# Substitutions in a nanobody directed at the ribonuclease P protein

The target was the protein component of bacterial ribonuclease P.

Target sequence: MLPRGNRLTSKRDFERVKQKGTLFNKGSIGLSVYNRGDQKPTRVGIIVSLKVSKKAVDRNKIKRMIRESIRRKLDSFKKGYDIVFLTKTSIIDKDSKSVDGNIANLLERGGLVEK

Starting nanobody, numbered sequentially along the chain: QVQLQESGGGLVQAGGSLRLSCAASGRTDSVNAMGWFRQAPGKEREFVTAINWWFGSTNYADSVKGRFTISRDNAKNTAYLQMNSLKPEDTAVYYCAGTNRLVLDSRSQVNYWGQGTQVTVSS

Predicted complex (target, then binder):
């Protein structure tokens, strides 16, 4: 689990990121980035649609894989963003190493990581 | 850079049908939704319809619901607009639009425009 302060939880906040964020793509993963313009912790949401798999076990496995990659990078996150990870159906065939690399790429391109 | 190539416009009698196409080329991985806007003489360019690439979800302006259907072919990076039961009020230049956002329902979200194609519906 991500720390509570780094979780995007409300329906309204998810919709704002989906509607107003800039969406970056790499492999089977997309990242929508919304700049809140404040200095509060960056919050993260993850969407794995039923189109990826109708089995909750599969969707939860994918969510865990993405969440673990994010957890390892969390210390380098800039503050002030709401971000949502999205997946294409092809994510079902990807391993954790491939997913981790794509997440790193997206965070850099989205401007989320400190250097 | 993304280029949008439109086709399929023309002249049709009221009650008729037309199908528009819009093919995306270049950095097509930056296009996350596509759709159409239209501009009648003396009016601002207005939203008609869009489809997003992630969920396949569609939205339509109220004036075209039930008459127009947007679809896509992911392999060809192409969106299609089937326009049925056309009315003289549908006469406009139709512009293909693309966005790097998940949602496309207003001009402010558009990153890429096509050149436009004339649709004329005579009574």

Nothing was tested at the bench; all structures and effects on binding are a model's predictions.

Design 1. R101S was predicted to be a strongly affinity-reducing change, so the starting nanobody remained the template, the best design so far. Arg101, in the binder's CDR3, had only grazed target Gln19, Lys20 and Gly21, yet with serine the model could not place the binder reliably. Such light contacts do not explain so large a loss.

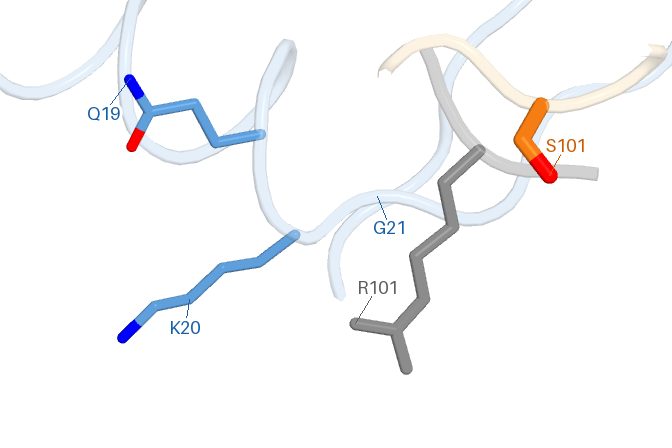
R101S beside target Gln19, Lys20 and Gly21, with the old side chain in gray, the new one in orange and target residues in blue. Each close-up shows one of several predicted models, with close polar atoms joined by dashes; some don't hold up in repeat predictions, and the text doesn't count them.

Design 2. According to the prediction, the L102P variant bound far worse than the template. Leu102 of CDR3 had rested against target Lys18, Leu23 and Leu86, and the variant had no dependable binding mode. Proline is shorter and constrains the backbone, so it probably could not fill this largely nonpolar site as leucine had.

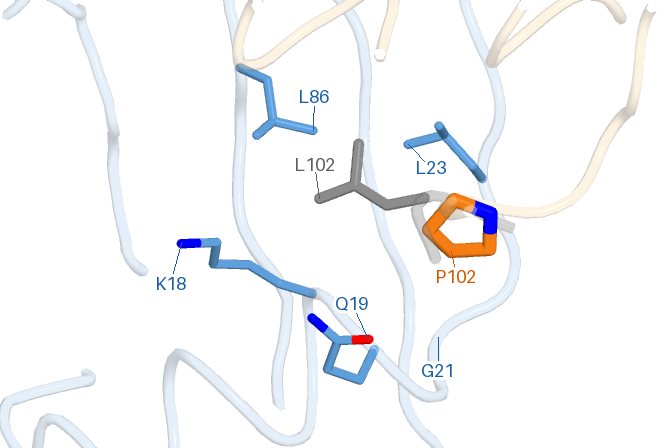
L102P with target Lys18, Gln19, Gly21, Leu23 and Leu86.

Design 3. In the D29I/G56Y variant, the modelled interaction was weakened. Asp29 of CDR1 had formed a backbone hydrogen bond to target Asn25, while Gly56 of CDR2 had made no lasting contact. The new complex was uncertain. Either bulky replacement might have altered the shape of its loop, but their effects could not be separated.

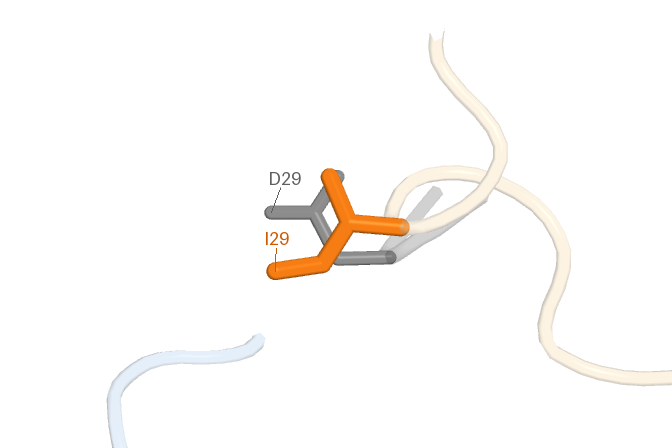
D29I, with no target residue near enough to be drawn.

Design 4. V103A was computed to lower affinity. Val103 of CDR3 had lain against Gln19, in a target helix, and no convincing complex emerged with alanine. Trimming away valine's methyl groups presumably removed useful packing, a reminder that even a polar residue such as glutamine offers a hydrocarbon surface.

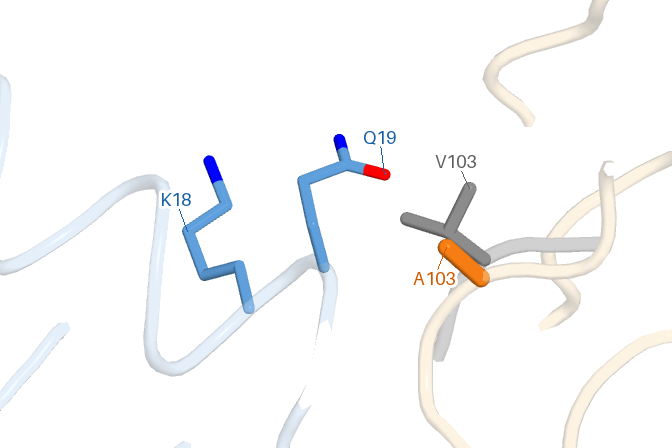
V103A near target Lys18 and Gln19.

Design 5. The W54Y/R101S variant was predicted to bind much less well than the template. Trp54 of CDR2 had covered a broad target patch comprising Leu23, Asn25, Ile29, Gly30, Leu86, Thr87 and Lys88. Tyrosine offers a smaller ring, and the variant's orientation was unresolved. However, R101S alone had already caused a large loss, so the cost of tyrosine remained unknown.

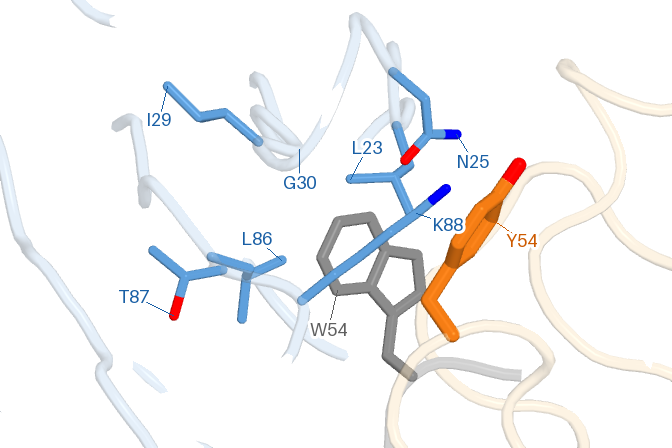
W54Y at target Leu23, Asn25, Ile29, Gly30, Leu86, Thr87 and Lys88.

Design 6. With N100D, the predicted interaction became weaker. The backbone of Asn100, in CDR3, had been hydrogen-bonded to the backbone of Leu23 in a target strand. Aspartate could in principle make the same bond, yet the binder no longer docked with any certainty. The side chain therefore seemed to matter too, perhaps by supporting the loop's conformation.

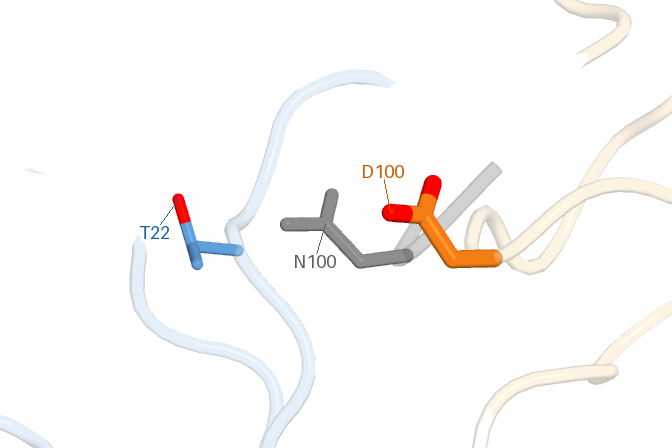
N100D beside target Thr22.

Design 7. N32K/N100H reduced the computed affinity sharply. Asn32 of CDR1 had packed against target Leu23 and formed hydrogen bonds to its backbone and to Asn25; Asn100 had engaged the same strand. No reliable complex was obtained. Lysine and histidine may have matched the strand edge less well than the compact amides, although neither was examined alone.

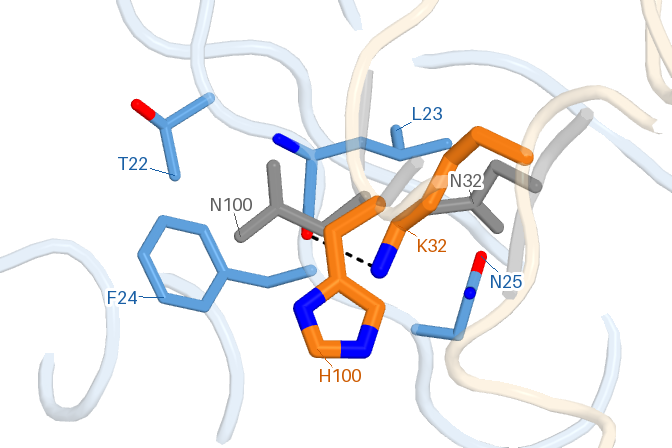
N32K/N100H along target Thr22, Leu23, Phe24 and Asn25.

Design 8. According to the model, the F55L/L102E variant bound far more weakly than the template. Phe55 of CDR2 had touched target Ser49 and Leu86 and made a backbone hydrogen bond to Lys51. The variant's placement was unclear. Glutamate at binder position 102 would have brought a charge against target Leu23 and Leu86, a plausible penalty, but this pair could not show which substitution was responsible.

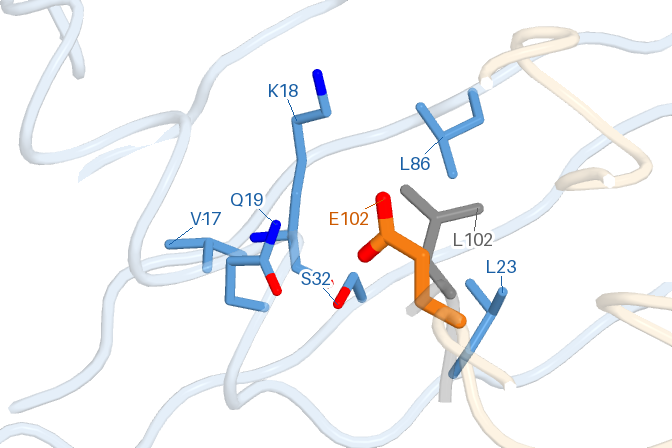
L102E among target residues including Lys18, Leu23, Ser32 and Leu86.

Design 9. In the D29L/N100D variant, the modelled interaction was greatly weakened. Both original residues had made backbone hydrogen bonds to the target strand bearing Leu23 and Asn25, and the variant found no trustworthy position. The loss exceeded that of N100D alone, suggesting that leucine at binder position 29 added a cost in this setting.

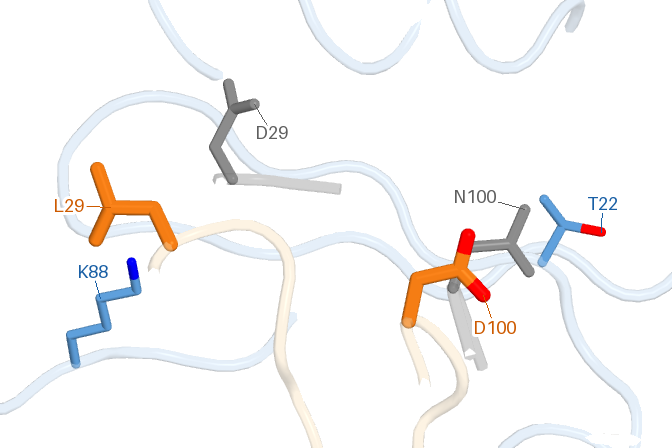
D29L/N100D with target Thr22 and Lys88.

Design 10. N32T/W54P was a strongly affinity-reducing change in the prediction. Binder Asn32 and Trp54 had both met target Leu23 and Asn25, and their replacement left the complex poorly defined. Threonine has less reach than asparagine for hydrogen bonding, and proline lacks tryptophan's broad face; either could have contributed.

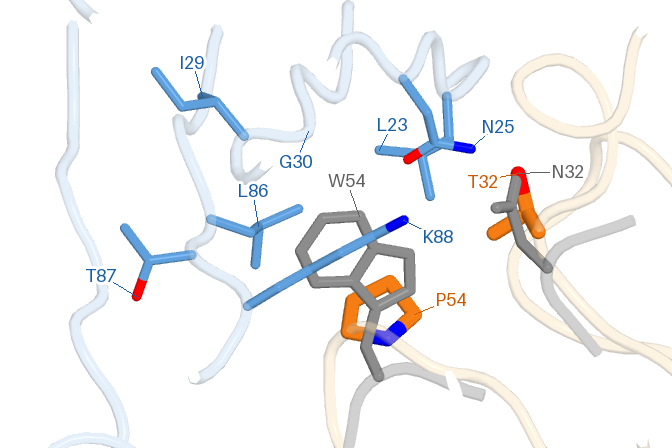
W54P/N32T with target residues including Leu23, Asn25, Ile29, Leu86 and Lys88.

Design 11. The N52Q/D105N variant was predicted to bind better than the template and replaced it. Position 52 of CDR2 made no stable contact as either asparagine or glutamine. In CDR3, Asp105 had also been unengaged, but Asn105 formed a hydrogen bond to target Gln19. Binder Gln109 additionally gained hydrogen bonds to Gln19, including its backbone. An amide can both donate and accept hydrogen bonds, which may have suited this partner, but the gain could be credited only to the pair.

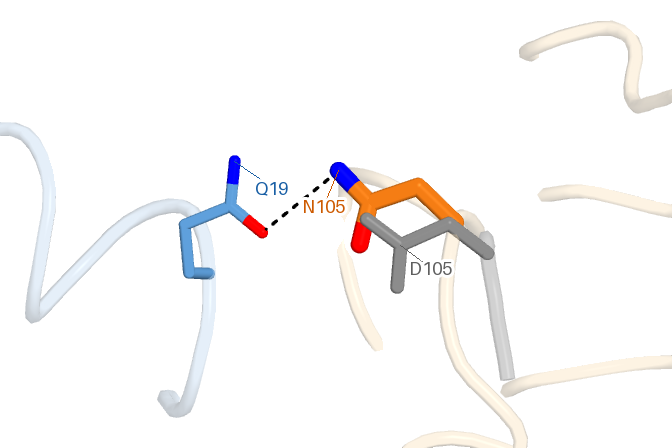
D105N beside target Gln19.

Design 12. In the N100V/L102I variant, the predicted interaction was much weaker than in the new template. Val100 kept the backbone bond to target Leu23 and added packing against Thr22. Ile102 retained Lys18, Leu23 and Leu86 and also reached Ser32, while binder Arg101 gained a hydrogen bond to the Gln19 backbone. These contacts do not account for the loss. Both new side chains branch close to the backbone, which might have strained CDR3.

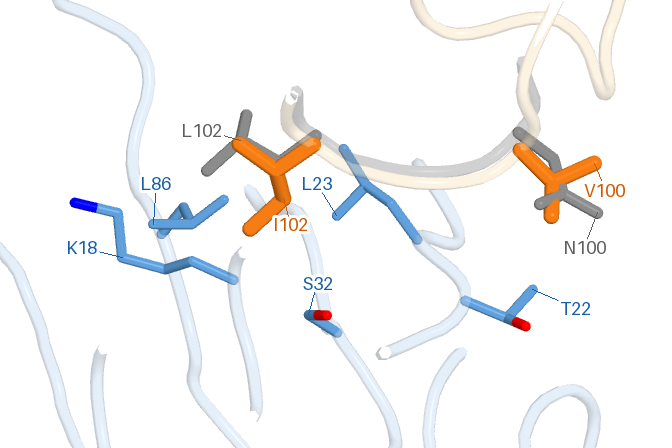
L102I/N100V with target Lys18, Thr22, Leu23, Ser32 and Leu86.

Design 13. W54L/L102H was computed to reduce affinity severely. In the template, Trp54 spanned target Asn25, Ile29, Gly30 and Leu86 through Lys88, and Leu102 still occupied its site at Lys18, Leu23 and Leu86. The variant had no credible docked arrangement. A smaller side chain on the first patch, a polar ring on the second, or both, probably spoiled the fit.

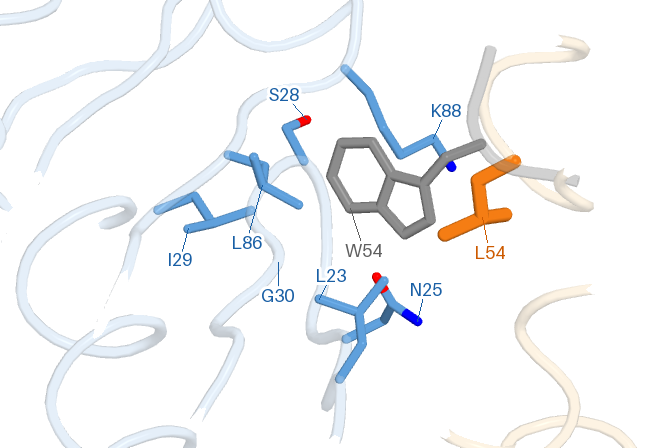
W54L with target residues including Asn25, Ile29, Gly30, Leu86 and Lys88.

Design 14. According to the prediction, W54P/L102Q bound far worse than the template. The same two packing residues were replaced, and again the model could not settle on a complex. Proline offers little of tryptophan's surface, and glutamine, though near leucine in size, ends in a polar group. Their separate costs were not established.

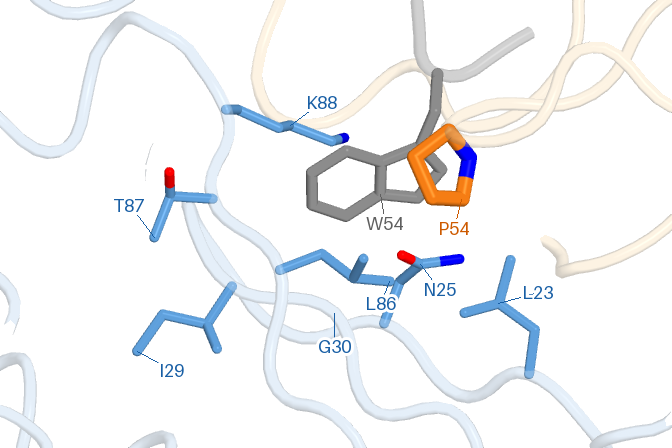
W54P at target Leu23, Asn25, Ile29, Gly30, Leu86, Thr87 and Lys88.

Design 15. In the W53L variant, the modelled interaction was strengthened, and this became the template. Neither tryptophan nor leucine at this CDR2 position held a steady contact, but the neighbors shifted. Binder Trp54 gained packing against target Ser28 and a backbone hydrogen bond to Lys88, and Phe55 came to rest on Lys88. Lost were the hydrogen bonds from binder Asn32 to Asn25 and from Phe55 to Lys51, along with Leu102's contact with Leu86. The benefit appeared indirect: a smaller residue may have let CDR2 seat differently.

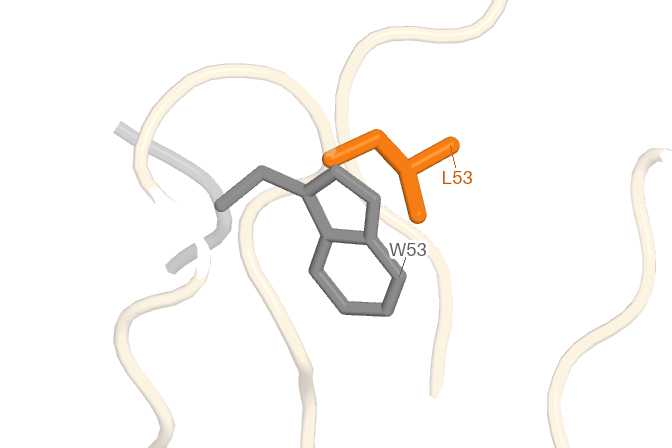
W53L, with no target residue close enough to be shown.

Design 16. F55L/N105R was predicted to be an affinity-enhancing change and was carried forward. Phe55 had packed against target Lys88, whereas Leu55 only brushed Thr87 and Lys88. Asn105 had by then only a faint contact with target Gln19, and Arg105 had no persistent one. Binder Trp54 also lost its contact with Ser28. The contacts thus offered no explanation for the gain, although the result suggested that L102E had been the main liability in design 8.

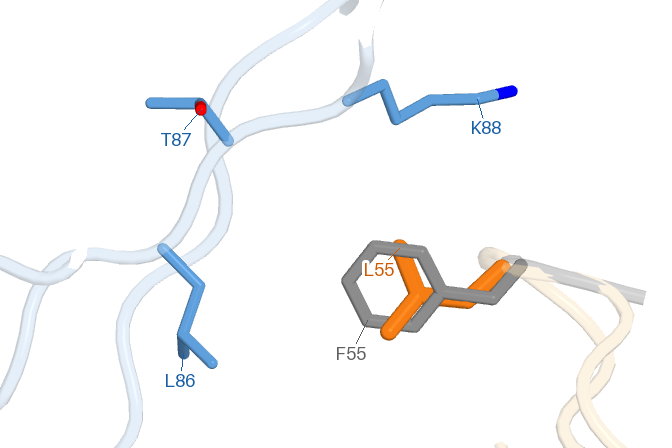
F55L near target Leu86, Thr87 and Lys88.

Design 16 was the best overall. It carried N52Q/W53L/F55L/D105R relative to the starting nanobody, was predicted to bind far better, and had a confidently modelled interface.

Final sequence: QVQLQESGGGLVQAGGSLRLSCAASGRTDSVNAMGWFRQAPGKEREFVTAIQLWLGSTNYADSVKGRFTISRDNAKNTAYLQMNSLKPEDTAVYYCAGTNRLVLRSRSQVNYWGQGTQVTVSS

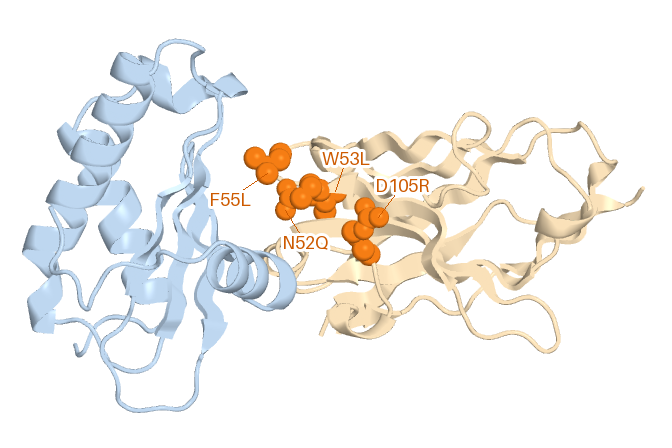
The final complex, with the target in pale blue, the binder in pale orange and side chains that differ from the start as orange spheres.

For this target, the predictions favor keeping the central contact residues. Binder position 54 appears to need a broad aromatic side chain, although it was never varied alone: Trp54 finally covered target Asn25, Ile29, Gly30 and Leu86 through Lys88, with hydrogen bonds to Gly27 and Lys88. Leucine is preferred at 102, against Lys18, Leu23 and Leu86, and valine at 103, against Gln19. Compact, neutral asparagines at 32 and 100 suit the strand edge at Leu23. Arg101 packed against Lys20 and, like binder Gln109, bonded to the Gln19 backbone.

The predictions disfavor shortening Arg101 or Val103, placing aspartate at 100, or placing proline at 102. Combinations that put polar residues at 102, smaller residues at 54 or hydrophobic residues at 29 also fared poorly, as did the pairing of Val100 with Ile102 despite its added contacts. The predicted gains came at the margins of the interface, with leucine at 53 and, in paired substitutions, glutamine at 52, leucine at 55 and a nonacidic residue at 105.